# Fitting an antibody to the loops of serine acetyltransferase

A surface made mostly of loops poses a mixed chemical problem: exposed backbone, small hydrophobic patches and charges of both signs all need partners within a few ångströms of one another. Here that surface belongs to a bacterial serine acetyltransferase, and the binder is an antibody Fv. Every structure and effect described is computed, and none comes from a binding measurement.

Target sequence: MISKLLSLYYHRYSRKYLIELEPETRIGAGIHFPHNGPIVINPKTKIGENCIIHPCVLLGGDRKTGAPVIGNNVFIGHGCKLIGKVVIGDYVFIAPGAIVTKDVYSDYIIGAGINNIIRTTGGRQEVERYSIKL

Starting Fv: VH: QVQLKESGPGLVAPSQSLSITCTVSGLDLDLFELNWVRQPPGKGLEWLGMIHRDGNTSYNSTLKSRLSISKDNSKSQIFLKMNSLQTIDDARYYCVRNKGLGFYFEYWGQGTLVTVSA VL: QAVVTQESALTTSPGETVTLTCRSSTGAVKDNHLANWVQEKPDHLFTGLIGAMDDRLPGVPARFSGSLIGDKAALTITGAQTEDEAIYFCALRHGLEWVFGGGTKLTVL

Structure prediction before any mutation:
């Protein structure tokens, strides 16, 4: 009874903000959604601490390889799609419009387009520009 | 193929400093994220710290004041320095990585034994 | 600092299924602790088996699997073999730090 009521409440709130994140999905502390959705996150996705996820983002599973593994302090820009089992390091900046299907090392900057590596350094500085001070 | 080789002093006097070098081959220099782990004789593993690609470090908070990790990309080397050694620091010291991703303890060096004695 | 706890020793037989567990002092183990499992064989030979909770590393036999069972990370060996006799360590990521457990000595008789 109570779990059914909580599930209904959760689904109403998720539709209001357009964020599809199943309750069983486990993510790190300090996740930030600066704007309302839509955002779709496969429940097998692993997300570290202090990540920033903008609208129109898909963190999508692939039956063959699994779902994304995302480190700490990752910025995921508007309209990004991370597909399959991709490993994203710490302090990665993923610019709006990126499609990521390959592993991304820490401190990388990914640009719009498919697996578009813009820089192999500077990700920490870019991510920190958007981090919430506590 | 990835290869990791630790090189250290073997024997260190109490209160002195330890310096260990990990030489990495078979990988691109831009992919250096590496963990340091030690195993005291007959005991379990202890994570010491790691160095990220940008040179920033994360340390085991219980040892942080005595540790320094650095790298030299041109030589494909990563360094561990530990100050104020005592006999509790007797261990085999390892460098460990995954292909440029520090989330996986996939590739282990052979380790280098360090003994602290007078 | 967190303490990661494992069984000190387990005994199994060839062909049996055995499960090793890994518990954190900070609370329930979660997927973002990115559990790793590492095998130590004689002469200090370390081999990574599992990372990111359930990701089998390249070259690792399919009988090894990682999972989350209740509030613990788990390594399951389905159809244990005599060569699986080893010490098994888990590591959990808490924030920016990794903490290893004390290791489980697995005996295969």
């Amino acid at each position: 009874m109570i779990s059914k009521l909580l599930s209904l409440y959760y689904h109403r709130y998720s539709r209001k903000y357009l964020i599809e994140l199943e309750p069983e999905t486990r993510i790190g502390a300090g996740i930030h959604f600066p704007h309302n959705g839509p955002i779709v996150i496969n429940p097998k996705t692993k997300i570290g601490e202090n990540c920033i996820i903008h609208p129109c983002v898909l963190l999508g599973g692939d039956r063959k390889t699994g779902a994304p593994v995302i480190g700490n302090n990752v910025f995921i820009g508007h309209g990004c799609k991370l597909i399959g089992k991709v490993v994203i390091g710490d302090y990665v900046f993923i610019a709006p419009g990126a499609i990521v299907t390959k592993d991304v090392y820490s401190d990388y900057i990914i640009g719009a387009g498919i697996n578009n590596i813009i820089r192999t350094t500077g990700g920490r500085q870019e991510v920190e520009r958007y981090s919430i001070k506590l | 193929q990835v290869q990791l080789k630790e090189s250290g002093p073997g024997l260190v006097a109490p209160s002195q400093s330890l310096s260990i070098t990990c030489t990495v081959s078979g990988l691109d220099l831009d992919l250096f994220e590496l963990n340091w782990v030690r195993q005291p004789p007959g005991k379990g593993l202890e994570w010491l710290g790691m160095i990220h690609r940008d040179g920033n470090t994360s340390y085991n908070s219980t040892l942080k004041s005595r540790l320094s990790i650095s790298k030299d990309n041109s030589k494909s080397q990563i360094f561990l320095k530990m100050n104020s050694l005592q006999t509790i620091d007797d261990a085999r010291y390892y460098c460990v990585r995954n292909k440029g991703l520090g989330f996986y303890f996939e590739y282990w060096g052979q380790g280098t034994l360090v003994t602290v004695s007078a | 600092q967190a303490v990661v706890t494992q069984e000190s020793a387990l005994t199994t037989s060839p062909g049996e299924t055995v499960t090793l567990t890994c518990r954190s002092s900070t609370g329930a183990v979660k997927d973002n602790h990115l559990a790793n499992w590492v095998q130590e064989k004689p002469d200090h030979l370390f081999t990574g088996l599992i990372g990111a909770m359930d990701d089998r590393l390249p070259g690792v036999p399919a009988r090894f699997s990682g999972s989350l069972i209740g509030d613990k990370a788990a390594l399951t060996i389905t159809g244990a073999q005599t060569e699986d006799e080893a010490i098994y360590f888990c590591a959990l990521r808490h924030g920016l730090e990794w903490v290893f457990g004390g290791g489980t000595k697995l005996t295969v008789l």

The prefixes H: and L: mark the antibody's heavy and light chains, each numbered sequentially, and unprefixed residues belong to the target. Each round applies its swaps together to the running best, initially the starting Fv.

## Round 1: H:D54->R, H:F103->L, L:A52->Q

H:D54, in CDR-H2, pairs with R124 but sits near the like-charged D107. H:F103, in CDR-H3, covers G71, V87, G89 and D90, while L:A52, in CDR-L2, rests on V69.

The predicted interaction with the target suffers badly. No reliable pose emerges, so explanations are tentative: arginine could repel R124, leucine covers less surface than a ring, and glutamine may crowd V69.

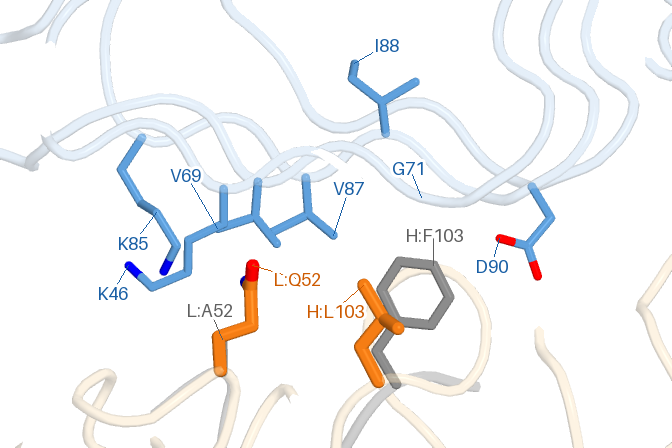
H:F103->L and L:A52->Q overlaid on the earlier pose near V69, G71 and V87, with old side chains gray, new ones orange and target residues blue. Dashes in these pictures mark polar contacts in a single prediction; a bond that most other predictions lack is treated as absent in the text.

## Round 2: H:G100->R, H:L101->A, L:D31->I

In CDR-H3, H:G100 only grazes Y105, and H:L101 lies against V87, D103 and Y105. L:D31, in CDR-L1, leans on K46.

Relative to the running best, the model says these swaps favor complex formation, and all three carry forward. H:R100 takes over the packing on V87 and D103, forms a salt bridge with D103 and hydrogen-bonds to the K85 backbone. H:A101 keeps Y105, and L:I31 lies along R26 and K46. The small alanine plausibly makes room for the arginine, whose gains may outweigh two lost hydrogen bonds to S106.

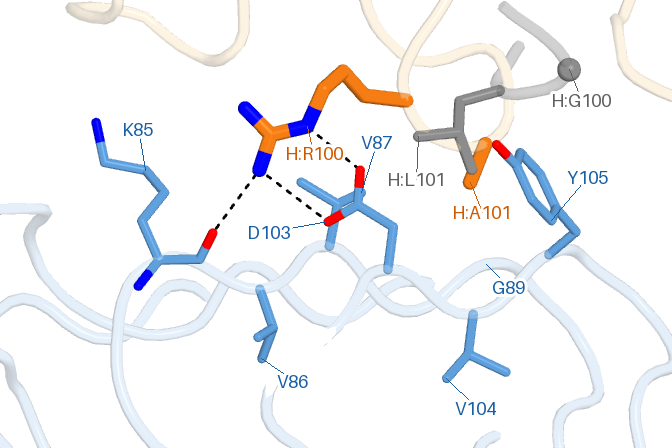
H:G100->R and H:L101->A beside K85, V87, D103 and Y105.

## Round 3: H:Y104->A, L:D55->A, L:L96->F

H:Y104 brushes V87, L:D55 forms a salt bridge with K85, and L:L96, in CDR-L3, sits against D90.

Basically, this combination pushes predicted binding far downward, leaving no dependable pose. Alanine cannot pair with K85, and removing the tyrosine might unsettle CDR-H3, but no swap can be singled out.

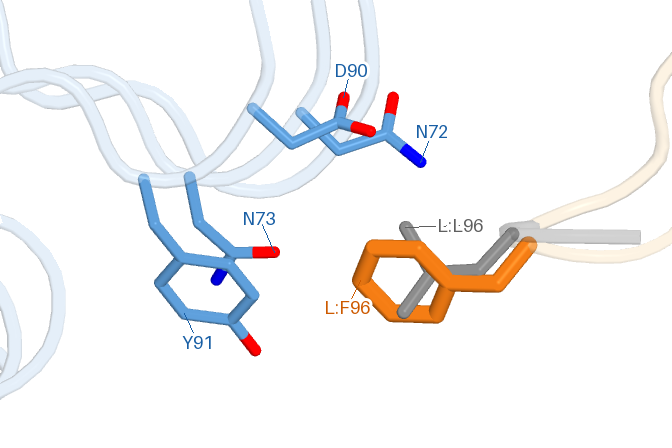
L:L96->F overlaid on the earlier pose near N72, D90 and Y91.

## Round 4: L:N32->S, L:L34->F, L:G95->D

In CDR-L1, L:N32 hydrogen-bonds to the I47 backbone and L:L34 touches K46 and V69. The backbone of L:G95 bonds to N72.

With these swaps the binder is expected to grip better, and it becomes the running best. L:S32 settles against G48 and E49 and bonds to N72 through its backbone. L:F34 spreads over G48, V69 and G71, and L:D95 hydrogen-bonds to Y91. Glycines leave the target's backbone exposed, which probably suits a flat ring. CDR-H2 also gains hydrogen bonds to Y108 and T120, so the benefit may be widely shared.

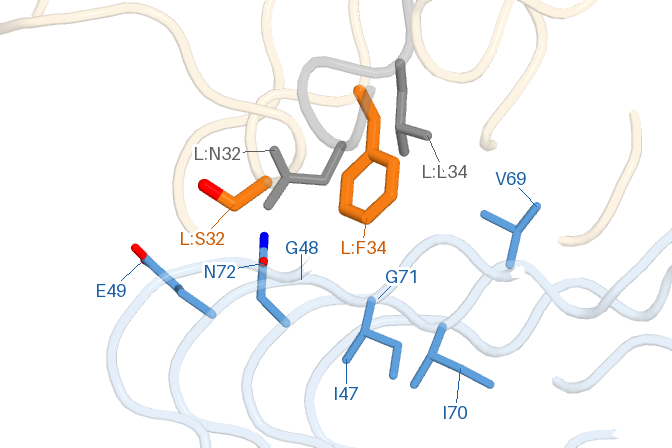
L:L34->F and L:N32->S beside G48, E49, V69, G71 and N72.

## Round 5: H:F32->S, L:S32->G, L:R93->W

H:F32, in CDR-H1, hardly reaches Y105. L:S32 contacts G48, E49 and N72, while L:R93 pairs with D90 and hydrogen-bonds to S106.

Predicted binding deteriorates sharply against the running best. H:S32 makes no lasting contact, and the glycine and tryptophan merely skim the target. Losing the D90 salt bridge and the serine's fit is the likely cost, which a new pairing of L:K30 with E49 apparently cannot repay.

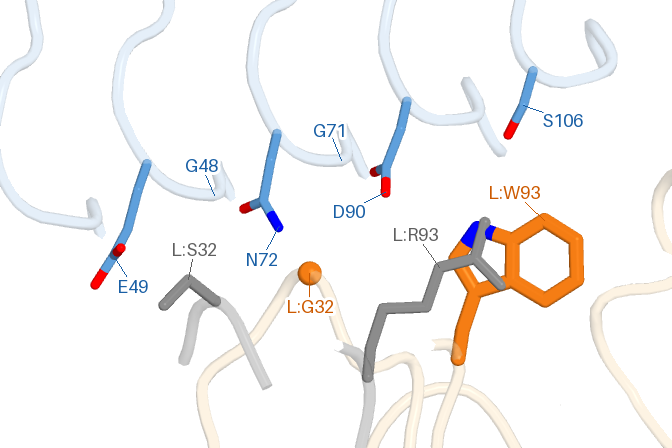
L:S32->G and L:R93->W near G48, N72, D90 and S106.

## Round 6: H:R53->M, H:N56->Q, L:D54->W

H:R53 lies on Y105, H:N56 bonds to the T120 backbone, and L:D54 forms a salt bridge with K46.

These swaps render the binder much less potent in the prediction. Both heavy-chain replacements preserve their contacts, and glutamine adds T121. L:W54 packs against R26 and K46 but cannot balance their charge, and the backbone bond from L:A52 to K46 disappears. That suggests this basic patch prefers a carboxylate to bulk.

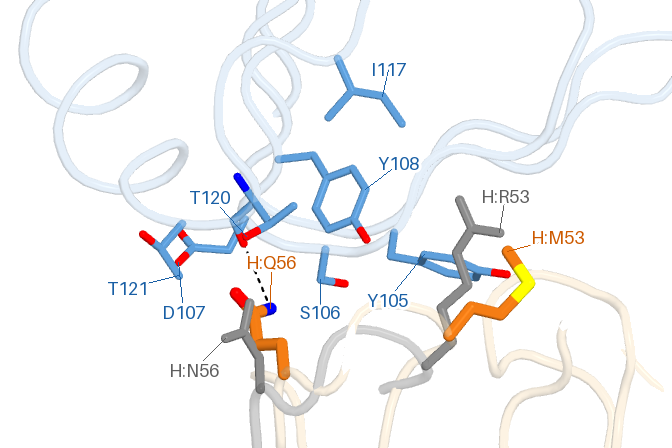
H:N56->Q and H:R53->M near Y105, T120 and T121.

## Round 7: L:F34->L, L:D95->G, L:W98->T

L:F34 covers G48, V69 and G71, L:D95 bonds to Y91, and L:W98 has no consistent target contact.

The modelled interaction suffers severely, and the pose becomes uncertain. Two swaps undo changes from round 4, consistent with those residues being useful. Yet both restored residues were tolerated earlier, so the tryptophan may matter too, perhaps by supporting the antibody's own loops.

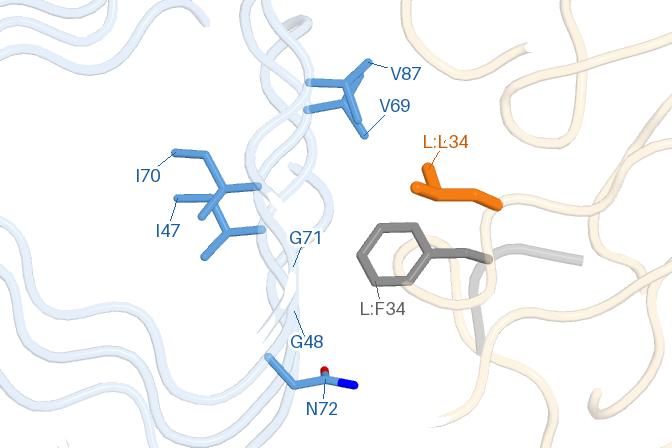
L:F34->L near G48, V69 and G71.

## Round 8: H:F32->Y, H:E33->W, H:A101->Q

H:F32 and H:E33 sit at the fringe of Y105, while H:A101 packs against V87 and Y105.

Relative to the running best, the computed effect is to strongly disfavor complex formation. H:Y32 stays peripheral, H:W33 packs on Y105, and H:Q101 adds V104 and a bond to the Y105 backbone. L:R93 loses its bond to S106, but the contacts hardly explain so large a drop. Crowding around Y105 is one possibility.

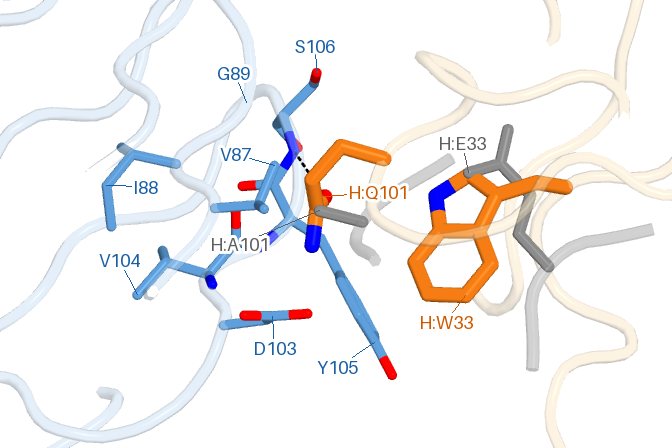
H:A101->Q and H:E33->W around V87, V104 and Y105.

## Round 9: H:H52->N, L:I31->R, L:R93->V

H:H52 touches Y105, L:I31 lies across R26, I27 and K46, and L:R93 holds D90 and S106.

The trio drives expected binding steeply downward, with no trustworthy pose to inspect. Electrostatics offers a reasonable guess: arginine at L:31 would face two positive side chains, while valine at L:93 deprives D90 of its partner.

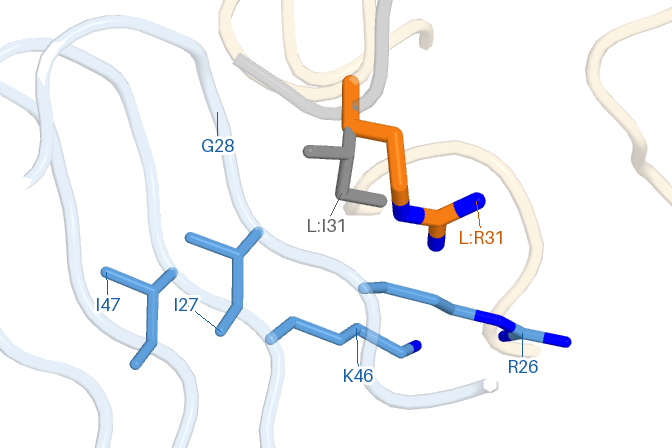
L:I31->R near R26, I27 and K46.

## Round 10: H:R53->T, L:S32->Y, L:A52->G

H:R53 rests on Y105, L:S32 fits against G48, E49 and N72, and L:A52 bonds through its backbone to K46.

So changed, the binder is predicted to grip far worse. H:T53 trades packing for a backbone bond to Y105, and L:G52 keeps the K46 bond. L:Y32 reaches G28 and hydrogen-bonds to E49 but gives up N72. Packing on I27, G71 and V87 thins elsewhere, so the larger residue may be propping the interface open.

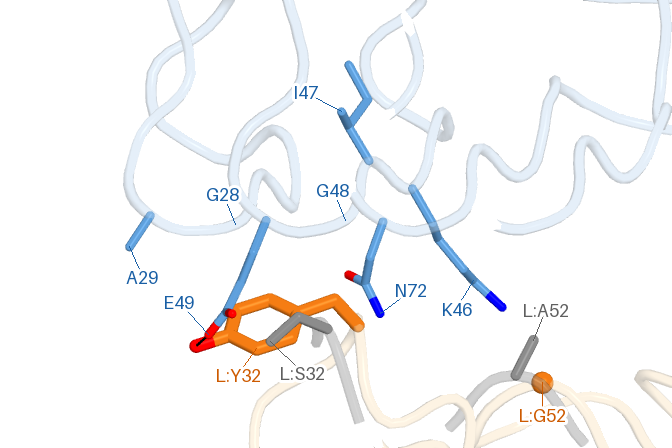
L:S32->Y and L:A52->G beside G28, K46, G48 and E49.

## Round 11: H:L31->G, L:D55->Y, L:L96->K

H:L31 only glances Y105. L:D55 pairs with both K46 and K85, and L:L96 packs on D90 and Y91, with a backbone bond to D90.

Against the running best, computed binding deteriorates greatly, and the model finds no convincing placement. As in round 3, L:D55 and L:L96 change together, so their roles remain entangled, although giving up two salt bridges is plausibly expensive.

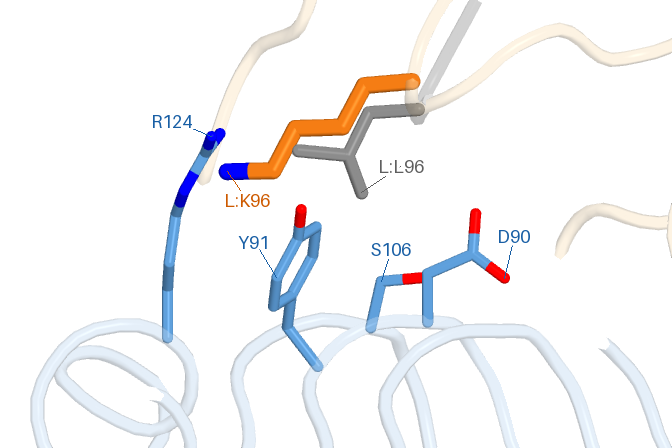
L:L96->K overlaid on the earlier pose near D90 and Y91.

## Round 12: H:D54->E, H:N56->R, L:A52->S

H:D54 bonds to Y108 and packs on Y108 and T120. H:N56 bonds to the T120 backbone, and L:A52 to K46.

These swaps leave predicted potency about the same, and the running best stands. H:E54 keeps T120 but loses Y108, H:R56 adds T121 and a bond to the S106 backbone, and L:S52 adds another bond to K46. Gains and losses may cancel, and exposed hydrogen bonds often earn little because water serves nearly as well.

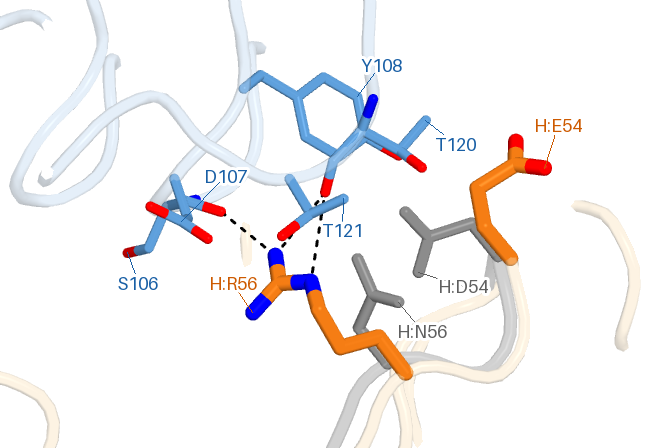
H:N56->R and H:D54->E near S106, Y108, T120 and T121.

## Round 13: H:F32->Y, H:N56->S, H:F103->G

H:F32 is marginal to Y105, H:N56 bonds to T120, and H:F103 covers G71, V87 and G89.

The interaction is predicted to suffer heavily, and no credible pose results. The leading suspect is H:G103, which would leave a hydrophobic patch uncovered and make CDR-H3 more flexible.

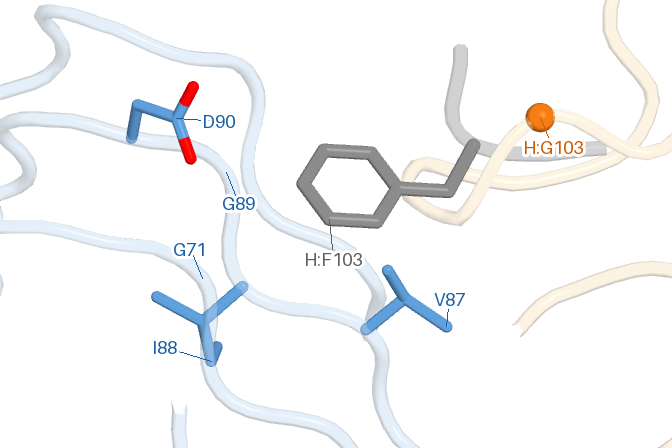
H:F103->G overlaid on the earlier pose near G71, V87 and G89.

## Round 14: H:F32->R, L:S32->G, L:R93->D

H:F32 grazes Y105, L:S32 meets G48, E49 and N72, and L:R93 engages D90 and S106.

In the model, these swaps disfavor complex formation relative to the running best. H:R32 finds no steady partner, L:G32 makes only faint contact, and L:D93 puts a negative charge beside D90. Repulsion probably contributes, yet the drop is smaller than in round 5, which shares the glycine swap, so charge alone cannot explain both results.

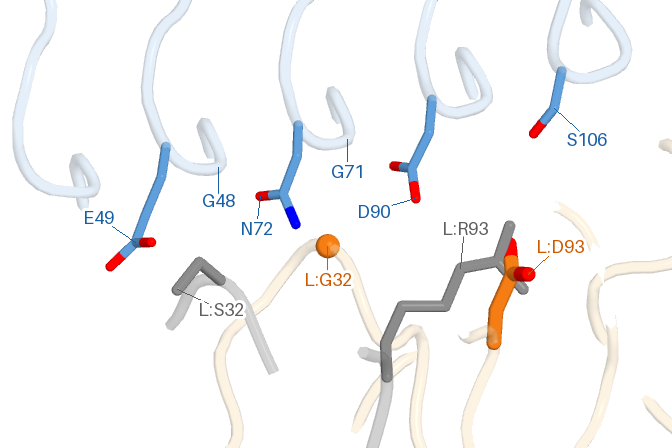
L:S32->G and L:R93->D near G48, N72, D90 and S106.

## Round 15: H:F32->S, H:H52->Q, L:H94->Y

H:F32 scarcely meets Y105, H:H52 packs against it, and L:H94 has no regular target contact.

Together the swaps push predicted binding upward, and all three are kept. H:Q52 hydrogen-bonds to the S106 backbone, while L:R93 releases S106. H:S32 stays marginal and L:Y94 stays off the target. The glutamine amide is the most visible explanation, though indirect effects of the other two remain possible. Evidently H:F32->S can be tolerated, which points toward the light-chain swaps in round 5.

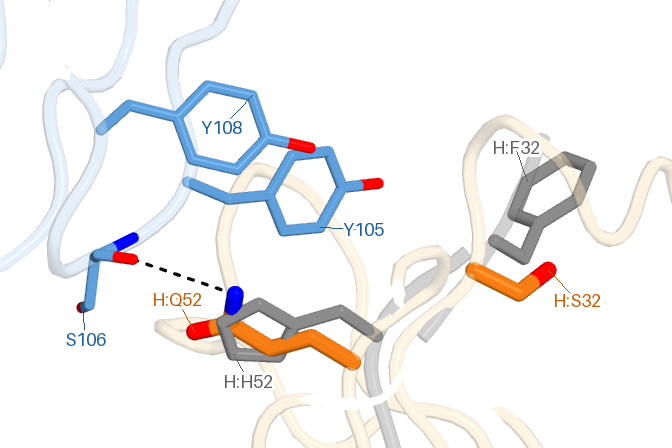
H:H52->Q and H:F32->S near Y105, S106 and Y108.

## Round 16: H:D30->E, H:A101->S, H:F103->N

H:D30 lies at the edge of Y105. H:A101 touches V87 and Y105, and H:F103 covers G71, V87 and G89.

The resulting binder is expected to grip much worse, and its placement is unresolved. Both CDR-H3 swaps would bring polar groups against V87, probably shedding water without finding replacement hydrogen bonds.

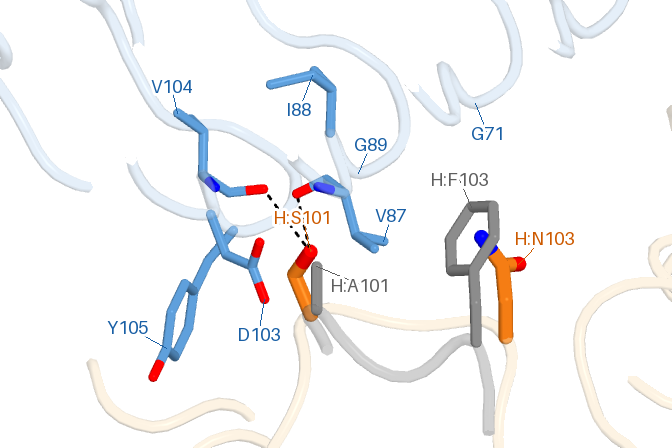
H:A101->S and H:F103->N overlaid on the earlier pose near G71, V87 and Y105.

## Round 17: H:F103->Y, L:S32->K, L:F34->G

H:F103 and L:F34 both touch G71, the former extending to V87 and G89, the latter to G48 and V69. L:S32 contacts G48, E49 and N72.

Predicted binding deteriorates steeply from the running best. H:Y103 retains V87 and bonds to D90 but leaves both glycines. L:K32 forms a salt bridge with E49, L:G34 loses steady contact, and H:Q52 loses S106. The new polar contacts seemingly cannot replace the ring packing around G71.

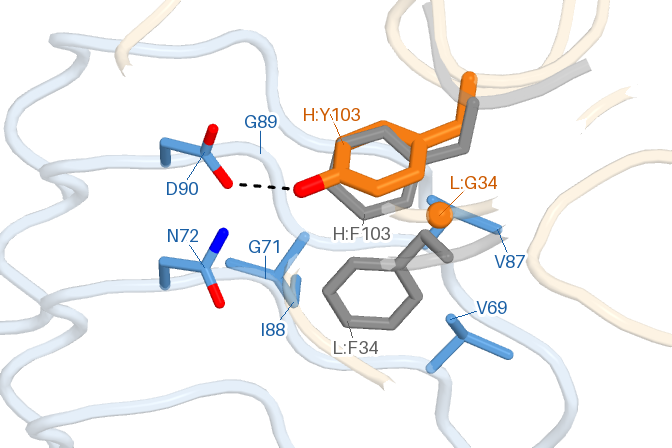
H:F103->Y and L:F34->G around V69, G71, V87 and D90.

## What the target wants

The best design overall is that of round 15, combining the swaps from rounds 2, 4 and 15. Its interface is confidently modelled, and it is predicted to bind far better than the start.

Final Fv: VH: QVQLKESGPGLVAPSQSLSITCTVSGLDLDLSELNWVRQPPGKGLEWLGMIQRDGNTSYNSTLKSRLSISKDNSKSQIFLKMNSLQTIDDARYYCVRNKRAGFYFEYWGQGTLVTVSA VL: QAVVTQESALTTSPGETVTLTCRSSTGAVKISHFANWVQEKPDHLFTGLIGAMDDRLPGVPARFSGSLIGDKAALTITGAQTEDEAIYFCALRYDLEWVFGGGTKLTVL

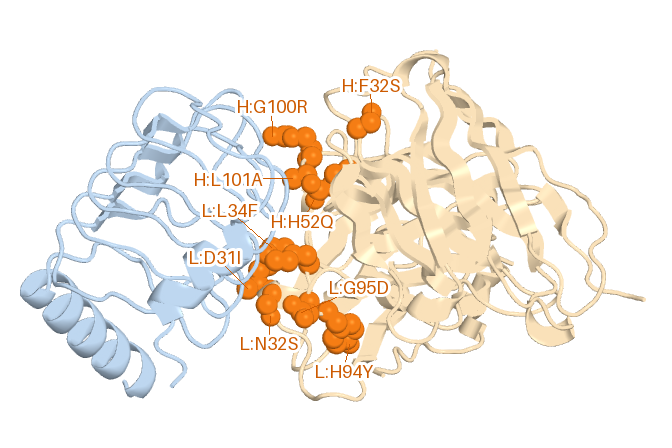
The whole final complex, with the target pale blue, the binder pale orange and side chains that differ from the start as orange spheres.

No swap is tested alone, so these preferences are inferences. The predictions favor phenylalanines at H:103 and L:34 over the flat patch formed by G48, V69, G71, V87 and G89, with small residues nearby: alanine at H:101 and serine at L:32. They favor nonpolar packing from L:I31 on R26, I27 and K46, and from L:L96 on D90 and Y91.

Around that core, they favor matched charges: H:R100 for D103, L:R93 for D90, and L:D54 and L:D55 for R26, K46 and K85. Hydrogen bonds complete the rim, from H:Q52 to S106, L:D95 to Y91, and the apparently more forgiving H:D54 and H:N56 to Y108 and T120.

They argue against shrinking either ring or making it polar, crowding L:32 or the surroundings of Y105, and removing or reversing those charges. Extra contacts are unlikely to help when they displace the packing around G71 and V87.